# A nanobody against a cyanobacterial DUF2294 protein

The starting design is a nanobody that lays its CDR2 and neighbouring framework across a largely helical, hydrophobic face of the target, a DUF2294 family protein from Cyanobacteriota.

Target: MTLSNPDLFNLERQIARTIQDFYDRLLGVSQSQVSCHLSNQILTIVIENSISIPEKLTLTSRESNAVLRWRSQLETAIQSQIRSAIEAKLKVPVLDVLIDTNLQAQRTGLILILESIPTALTNPT

Starting nanobody: QVQLQESGGGLVQAGGSLRLSCAASGSIVSLYLSTWYRQAPGKQREWVATMSPAGITAYASSVEGRFTLSRDNAKNTVYLQMNSLKPEDTAVYYCNLRRRSDDYWGQGTQVTVSS

Co-folded model of the target and the binder:
Amino acid sequence: MTLSNPDLFNLERQIARTIQDFYDRLLGVSQSQVSCHLSNQILTIVIENSISIPEKLTLTSRESNAVLRWRSQLETAIQSQIRSAIEAKLKVPVLDVLIDTNLQAQRTGLILILESIPTALTNPT
Amino acid sequence: QVQLQESGGGLVQAGGSLRLSCAASGSIVSLYLSTWYRQAPGKQREWVATMSPAGITAYASSVEGRFTLSRDNAKNTVYLQMNSLKPEDTAVYYCNLRRRSDDYWGQGTQVTVSS
């Protein structure tokens, strides 16, 4: 069974809002734009404007290594919350969460590997 | 409406310590990204330290190991402990709380470190 286009789009938008809320609350990011695509067992998420104001202000200084370390610690700290929220939404286990941030582009990418194709959105016919 | 009251600045000799306080009313500080900035005369405002709502901290290289950022949720206050102060730490220090589109600043507190 495959997800219908309207149900898939609605699910992707719900995920994007959840991720936006995490970044907004935990990192103090504003006006982030989150796009999300679910294809079979791979969930791809891109967050534009994913960088906090302190990170933006220090990006061009000698402090960039400290900011990268802080970003990594923050992402590690929220990774389990992201995993749990996605598992609850999709009703399938998440096998892996890969997160990386390009500070210069102010962009964060996430790739989540699912154990199976989500069955929660499969409608009986 | 969040209002911030900064305190704890003053004149201190090199090698001394000060603790800056940023007391908030109108909201809970642990909901915010908490940041200290400083600005010396004739210079641009520079980042000093940040604490995420989750409590993860980061420091500018010039203050790491000497300054410590913390908070007391019962007093709804963020602290910057400044040890081993140097004359180059002389500046007005500003507390900033940020959450989504909310952006609150204190009026600043003067720190002067004499040699």
């Amino acid at each position: 069974m495959t997800l219908s286009n309207p149900d898939l789009f609605n699910l992707e938008r719900q995920i994007a809002r959840t991720i936006q809320d995490f970044y907004d609350r935990l990192l103090g990011v504003s006006q982030s734009q989150v796009s999300c695509h679910l294809s079979n067992q791979i969930l791809t998420i891109v967050i534009e404007n994913s960088i906090s104001i302190p990170e933006k202000l220090t990006l061009t200084s000698r402090e960039s290594n400290a900011v990268l370390r802080w970003r990594s610690q923050l992402e590690t700290a929220i990774q389990s919350q992201i995993r749990s929220a996605i598992e609850a939404k999709l009703k399938v286990p998440v096998l892996d969460v890969l997160i990386d941030t390009n500070l210069q582009a102010q962009r964060t990418g996430l790739i989540l590997i699912l154990e199976s194709i989500p069955t929660a959105l499969t409608n009986p016919t | 409406q969040v209002q911030l009251q900064e305190s704890g600045g003053g004149l201190v000799q090199a090698g001394g310590s000060l603790r800056l306080s940023c007391a908030a009313s109108g909201s809970i500080v642990s909901l915010y990204l908490s940041t200290w900035y400083r600005q010396a005369p004739g210079k641009q405002r520079e980042w000093v330290a940040t604490m995420s709502p989750a409590g993860i901290t980061a420091y500018a290289s010039s203050v790491e190991g000497r300054f410590t950022l913390s908070r007391d949720n019962a007093k709804n206050t963020v602290y910057l402990q400044m040890n081993s102060l140097k004359p180059e730490d002389t500046a007005v220090y500003y507390c900033n709380l940020r959450r989504r589109s909310d952006d609150y600043w204190g009026q600043g507190t003067q720190v002067t470190v004499s040699s």

Numbering is sequential along each chain and follows no antibody scheme. The nanobody's Leu33, Thr50, Ile56 and Ala58 gather around the target's Trp70. Framework residues Tyr37, Trp47 and Ser61 meet target Leu57, Thr58 and Glu63, while Arg100 in CDR3 forms a salt bridge with target Asp24.

Every structure here, and every gain, loss or lack of change, is a computational estimate with no measurement behind it. Each mutant carries a pair of nanobody substitutions and is compared with the incumbent, the best design up to that point.

## Around the target's Trp70 and Asp24

The first mutant combines Ile56Ser and Thr57Lys in CDR2. Ile56 packs against target Trp70, Gln73 and Leu74, with a backbone hydrogen bond to Trp70, while Thr57 only grazes that helix. Predicted binding is weaker, and the complex cannot be placed reliably. Serine probably leaves the hydrophobic patch uncovered, though the lysine may also contribute.

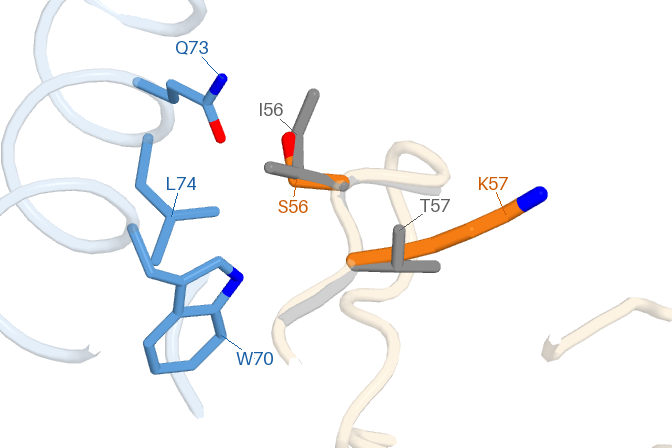
Ile56Ser and Thr57Lys, laid onto the earlier pose near target Trp70, Gln73 and Leu74, with old side chains gray, new ones orange and target residues blue. These views use one predicted model apiece and draw its polar contacts as dashes; the text follows the consensus of the predictions, so the two can differ.

Leu33Lys comes with Arg100His. Leu33, in CDR1, lies against target Gly28, Pro54 and Trp70, and Arg100 pairs with target Asp24. The result is weaker predicted binding, with no dependable pose. Lysine would bring charge into a nonpolar site, and histidine, shorter and mostly neutral, is an unlikely stand-in for a salt-bridging arginine.

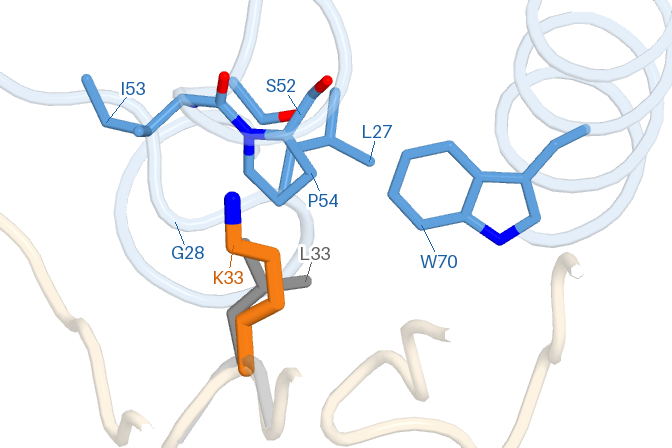
Leu33Lys, laid onto the earlier pose beside target Gly28, Pro54 and Trp70.

Thr57Met and Ala58Ile enlarge the peripheral Thr57 and an alanine that sits against target Trp70. Binding is predicted to weaken, and the docking becomes uncertain. Crowding beside the tryptophan is one possible cause.

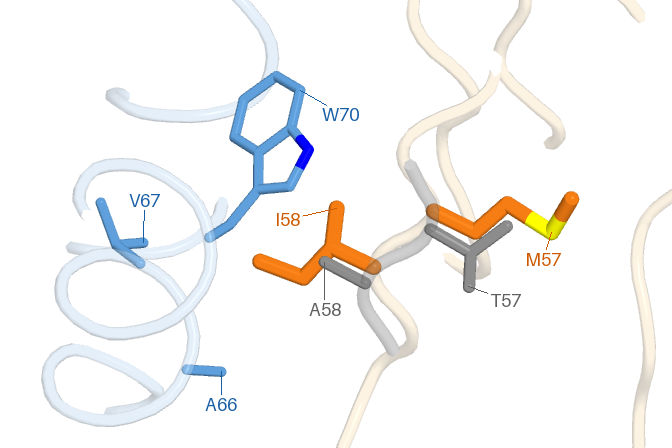
Ala58Ile and Thr57Met near target Ala66, Val67 and Trp70.

Leu33Tyr puts a ring where leucine meets target Gly28, Pro54 and Trp70, and Ser101Leu replaces a CDR3 residue that brushes target Ser30. This mutant has weaker predicted binding and no settled orientation. Tyrosine may fit the leucine's space poorly, but its effect cannot be separated from its partner's.

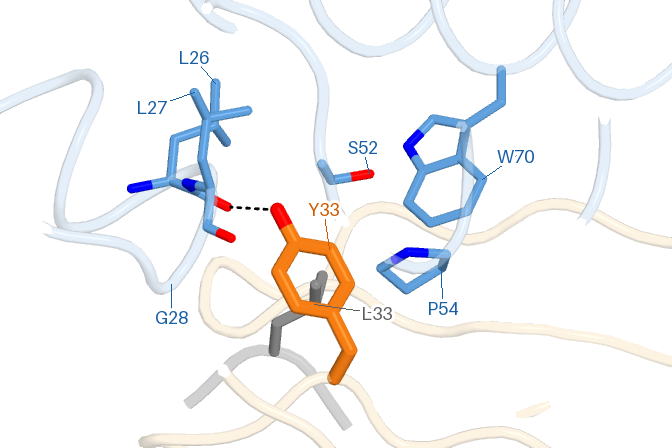
Leu33Tyr among target Leu27, Gly28, Pro54 and Trp70.

Leu33Ala trims the same leucine, paired again with Arg100His at the bridge to target Asp24. Predicted binding comes out weaker, without a trustworthy model of the complex. Alanine would give up packing, although the histidine could account for both this result and the earlier one.

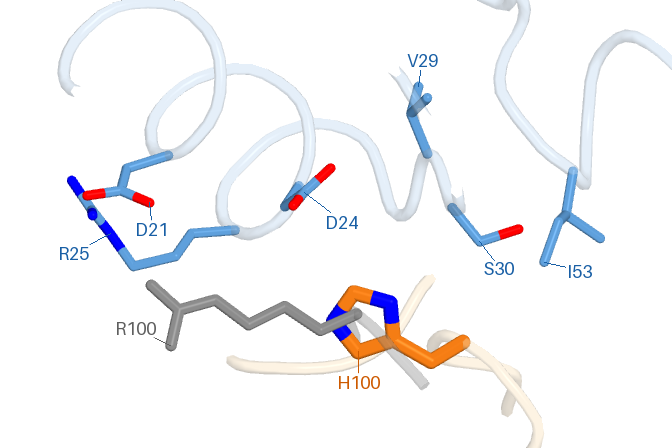
Arg100His near target Asp21, Asp24 and Arg25.

## The rim and the hydrophobic centre

Tyr59Phe removes a hydroxyl from a residue skimming target Glu63 and Ala66, and Arg98Thr shortens a side chain resting on target Ile53. Predicted binding is essentially unchanged, so the starting design remains the incumbent. Phe59 still skims Ala66 and Thr98 still reaches Ile53. Elsewhere, the nanobody's Leu33, Pro53 and Arg100 pick up target Ser52, Leu27 and Ser30, respectively. Neither the hydroxyl nor the charge at 98 seems essential in this setting.

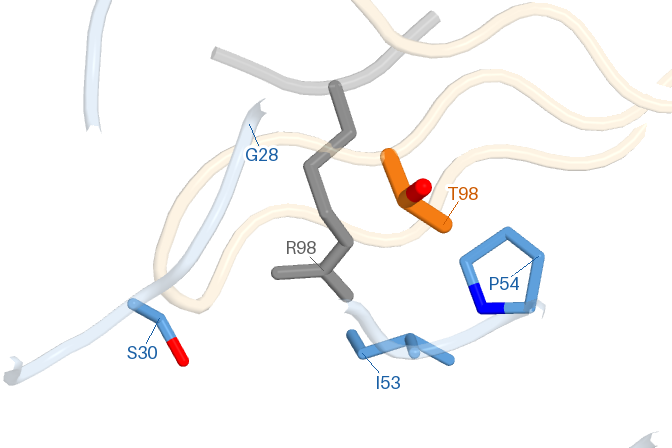
Arg98Thr near target Gly28, Ser30, Ile53 and Pro54.

Ile56Leu swaps the residue on target Trp70, Gln73 and Leu74 for its isomer, while Ser101Gln lengthens the one near target Ser30. The prediction is for weaker binding, and no convincing pose emerges. If position 56 is responsible, shape matters there as well as hydrophobicity, since leucine branches farther from the backbone.

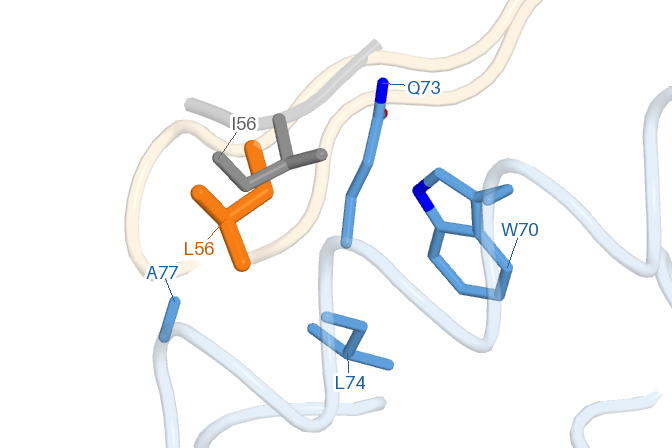
Ile56Leu beside target Trp70, Gln73, Leu74 and Ala77.

Leu33Arg and Ile56Val alter two residues that share target Trp70. Predicted binding is weaker, with the nanobody's position unresolved. Arginine would be awkward to bury, and valine keeps isoleucine's branching but has less reach.

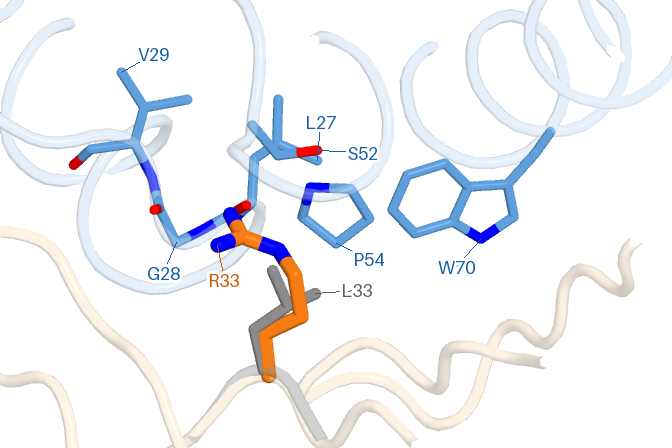
Leu33Arg, laid onto the earlier pose near target Gly28, Pro54 and Trp70.

Thr50Val and Ala54Ile both lie in CDR2. Thr50 contacts target Pro54 and Trp70, whereas Ala54 has no consistent partner. Predicted binding is much stronger, and this mutant becomes the incumbent. Val50 keeps the threonine's contacts with a methyl in place of the hydroxyl, and Ile54 reaches target Leu26 and Leu74. The gain plausibly comes from a less polar centre and newly covered leucines, in unknown shares.

The surroundings shift too. The nanobody's Trp47 trades target Thr58 for Leu57 and Val67, and its Arg98 hydrogen-bonds to the backbone of target Gly28. Its Leu33 and Tyr37 let go of target Pro54 and Leu57, respectively.

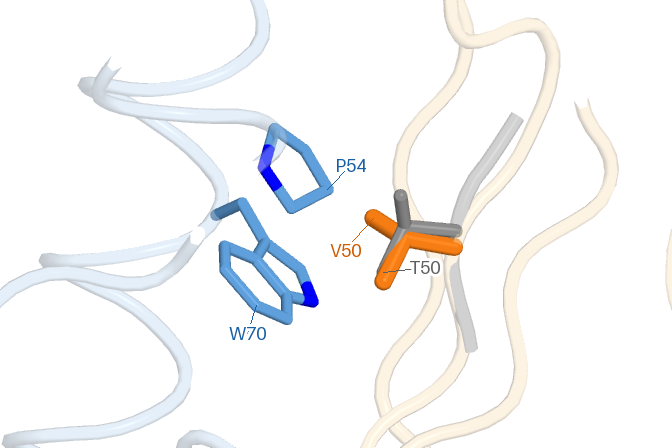
Thr50Val against target Pro54 and Trp70.

## CDR3 and the flanks of CDR2

On this new background come Ser52Ala and Arg100Gly. The nanobody's Ser52 touches target Leu74, and Arg100 now bridges to target Asp21 while lying along Asp24 and the like-charged Arg25. Binding is predicted to be far weaker. Ala52 makes only glancing contacts, and Gly100 offers just a backbone hydrogen bond to target Asp24. The missing salt bridge and packing are likely costs, evidently not offset by a backbone hydrogen bond gained between the nanobody's Ser61 and target Glu63.

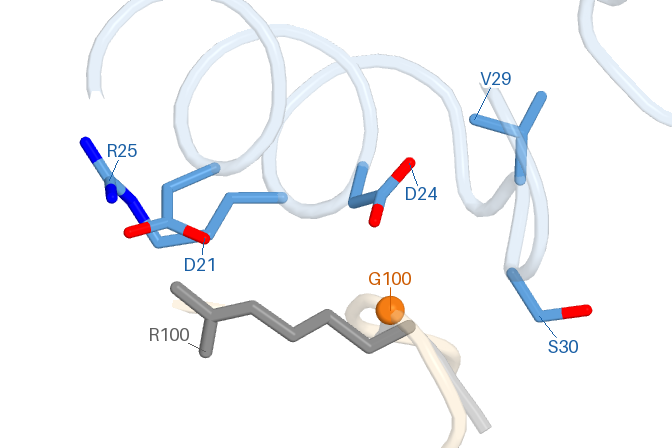
Arg100Gly near target Asp21, Asp24 and Arg25.

Ile56Arg and Tyr59Lys introduce positive charges where isoleucine covers target Trp70 and Leu74 and tyrosine grazes target Ala66. Predicted binding turns much weaker, and no credible arrangement remains. Arginine is probably a poor match for the nonpolar surface beneath position 56.

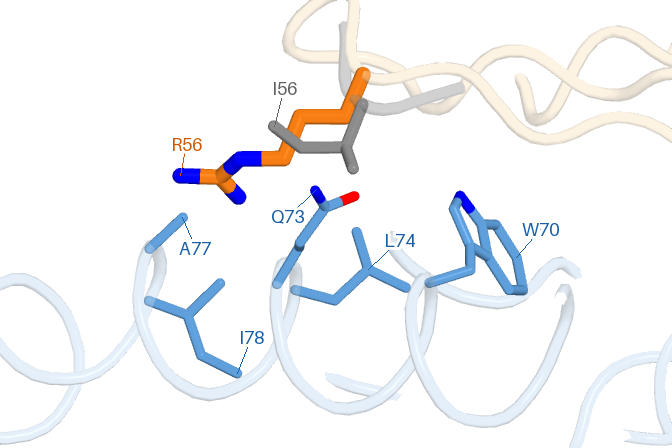
Ile56Arg, laid onto the earlier pose by target Trp70, Gln73 and Leu74.

Val50Thr restores the hydroxyl beside target Pro54 and Trp70, and Arg98Trp replaces the arginine that touches target Ile53 and hydrogen-bonds to Gly28. Much weaker predicted binding follows. Thr50 keeps only Trp70, while Trp98 spreads over target Gly28, Ser30, Ser52, Ile53 and Pro54 without the hydrogen bond. The nanobody's Trp47 leaves target Pro54, Leu57 and Val67, and several starting contacts return. Either substitution might undo the improved seating, however broadly the new ring touches.

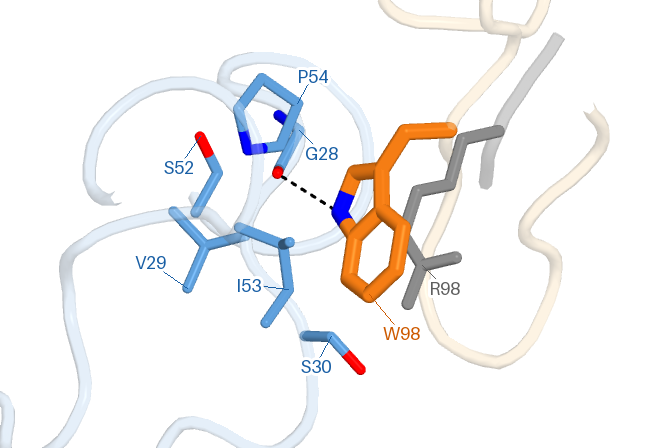
Arg98Trp among target Gly28, Ser30, Ser52, Ile53 and Pro54.

Ile54Tyr and Ala58Ile add bulk where the nanobody meets target Leu26 and Leu74, and target Trp70, respectively. Here predicted binding is far weaker. Tyr54 abandons the leucines for target Phe22 and a hydrogen bond to Arg25. Ile58 stays on Trp70, but the nanobody's Ile56 stops packing there, its Trp47 loses target Val67, and its Glu64 loses a salt bridge to target Arg69. The larger side chains may be levering the surfaces apart.

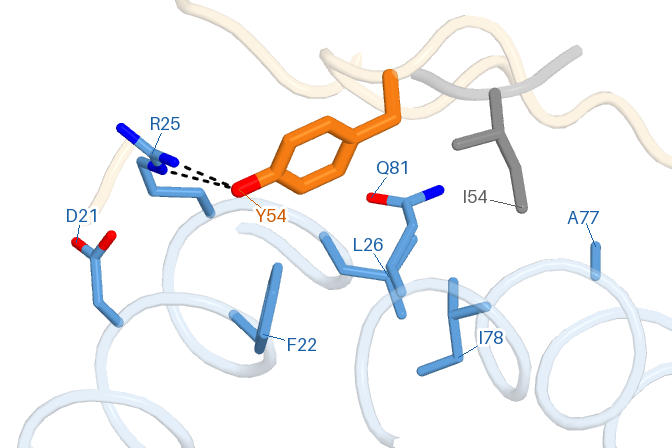
Ile54Tyr near target Phe22, Arg25 and Leu26.

## The CDR1 side and the loop edges

Ile28Ser changes a CDR1 residue with no lasting target contact, and Thr57Ser removes a methyl from one that just brushes target Trp70 and Gln73. Predicted binding is stronger, making this the incumbent. Ser28 remains clear of the target and Ser57 only grazes Trp70, so the contacts do not explain the gain.

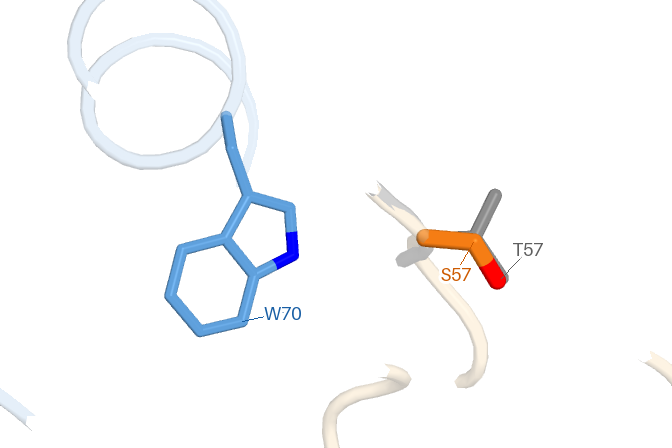
Thr57Ser beside target Trp70.

Leu33Phe is paired with Arg99Met. In the incumbent, Leu33 nestles against target Leu27, Gly28 and Trp70, and Arg99 lies along target Arg25. The mutant's predicted binding is much weaker. Phe33 exchanges Gly28 for Pro54, and Met99 moves to Gly28. The nanobody's Trp47 slides from target Pro54, Leu57 and Val67 to Thr58 and Glu63, which suggests that the new side chains force a less favorable seating.

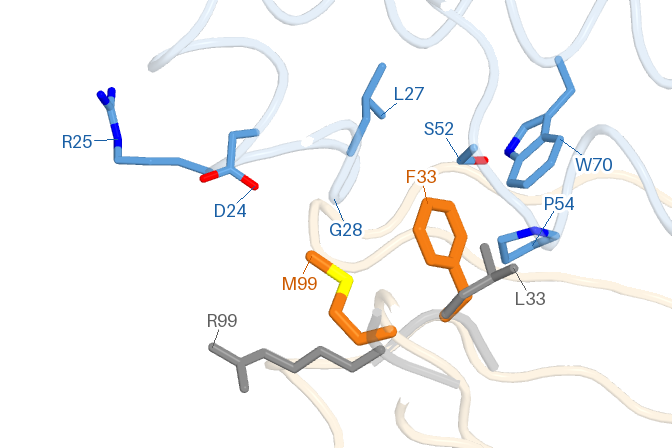
Leu33Phe and Arg99Met near target Arg25, Leu27, Gly28 and Trp70, with the old binder laid onto the new pose.

Ser57Thr returns the methyl near target Trp70, and Arg100Gly removes the side chain that bridges to target Asp21 and lies along Asp24 and Arg25. Far weaker binding is predicted. Thr57 again brushes Trp70 and Gln73, Gly100 makes only fleeting contacts, and the nanobody's Arg98 loses its hydrogen bond to target Gly28. Both Arg100Gly mutants fare poorly, which implicates the arginine's loss, although neither isolates it.

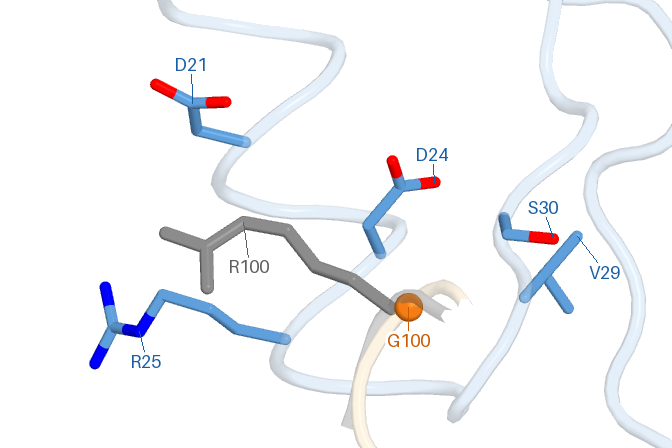
Arg100Gly beside target Asp21, Asp24, Arg25 and Ser30.

Leu33Pro and Ile56Leu replace the residues on target Leu27 and Gly28 and on target Gln73 and Leu74, both of which also touch Trp70. Predicted binding is much weaker, and the model gives no reliable placement. Proline may distort the strand leaving CDR1, while leucine may again fit poorly at 56.

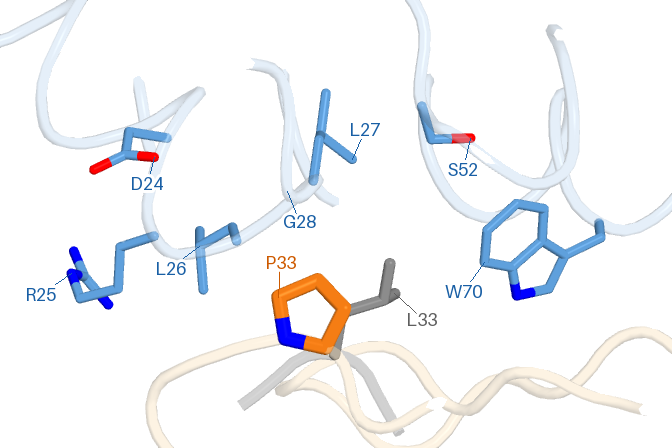
Leu33Pro near target Leu27, Gly28 and Trp70.

## What this surface asks of a binder

The best design overall carries Ile28Ser, Thr50Val, Ala54Ile and Thr57Ser. Its predicted binding is much stronger than the starting design's, and its interface is modelled with moderate confidence.

Final nanobody: QVQLQESGGGLVQAGGSLRLSCAASGSSVSLYLSTWYRQAPGKQREWVAVMSPIGISAYASSVEGRFTLSRDNAKNTVYLQMNSLKPEDTAVYYCNLRRRSDDYWGQGTQVTVSS

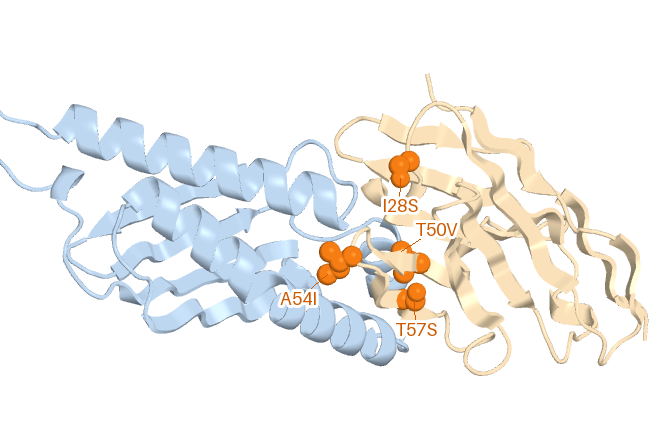
The final complex, with the target pale blue, the nanobody pale orange and side chains that differ from the start as orange spheres.

The predictions favor a close-fitting aliphatic collar around target Trp70, made of the nanobody's Leu33, Val50, Ile56 and a small Ala58, with Ile54 extending it over target Leu26 and Leu74. Framework Trp47 does best against target Pro54, Leu57 and Val67. Around this core, the models favor a long, positive Arg100 by target Asp21 and Asp24, supported by Arg98 at the backbone of target Gly28 and by Ser61 and Glu64 facing target Glu63 and Arg69. Serines suit the nanobody's peripheral positions 28 and 57, for reasons that remain unclear.

Because the substitutions come in pairs, the cautions for single nanobody positions are inferences. The predictions argue against replacing Leu33 or Ile56, even conservatively, against shortening Arg100, and against tyrosine at 54, extra bulk at 58 or tryptophan at 98. They favor side chains that cover exposed hydrophobic surface without displacing their neighbours.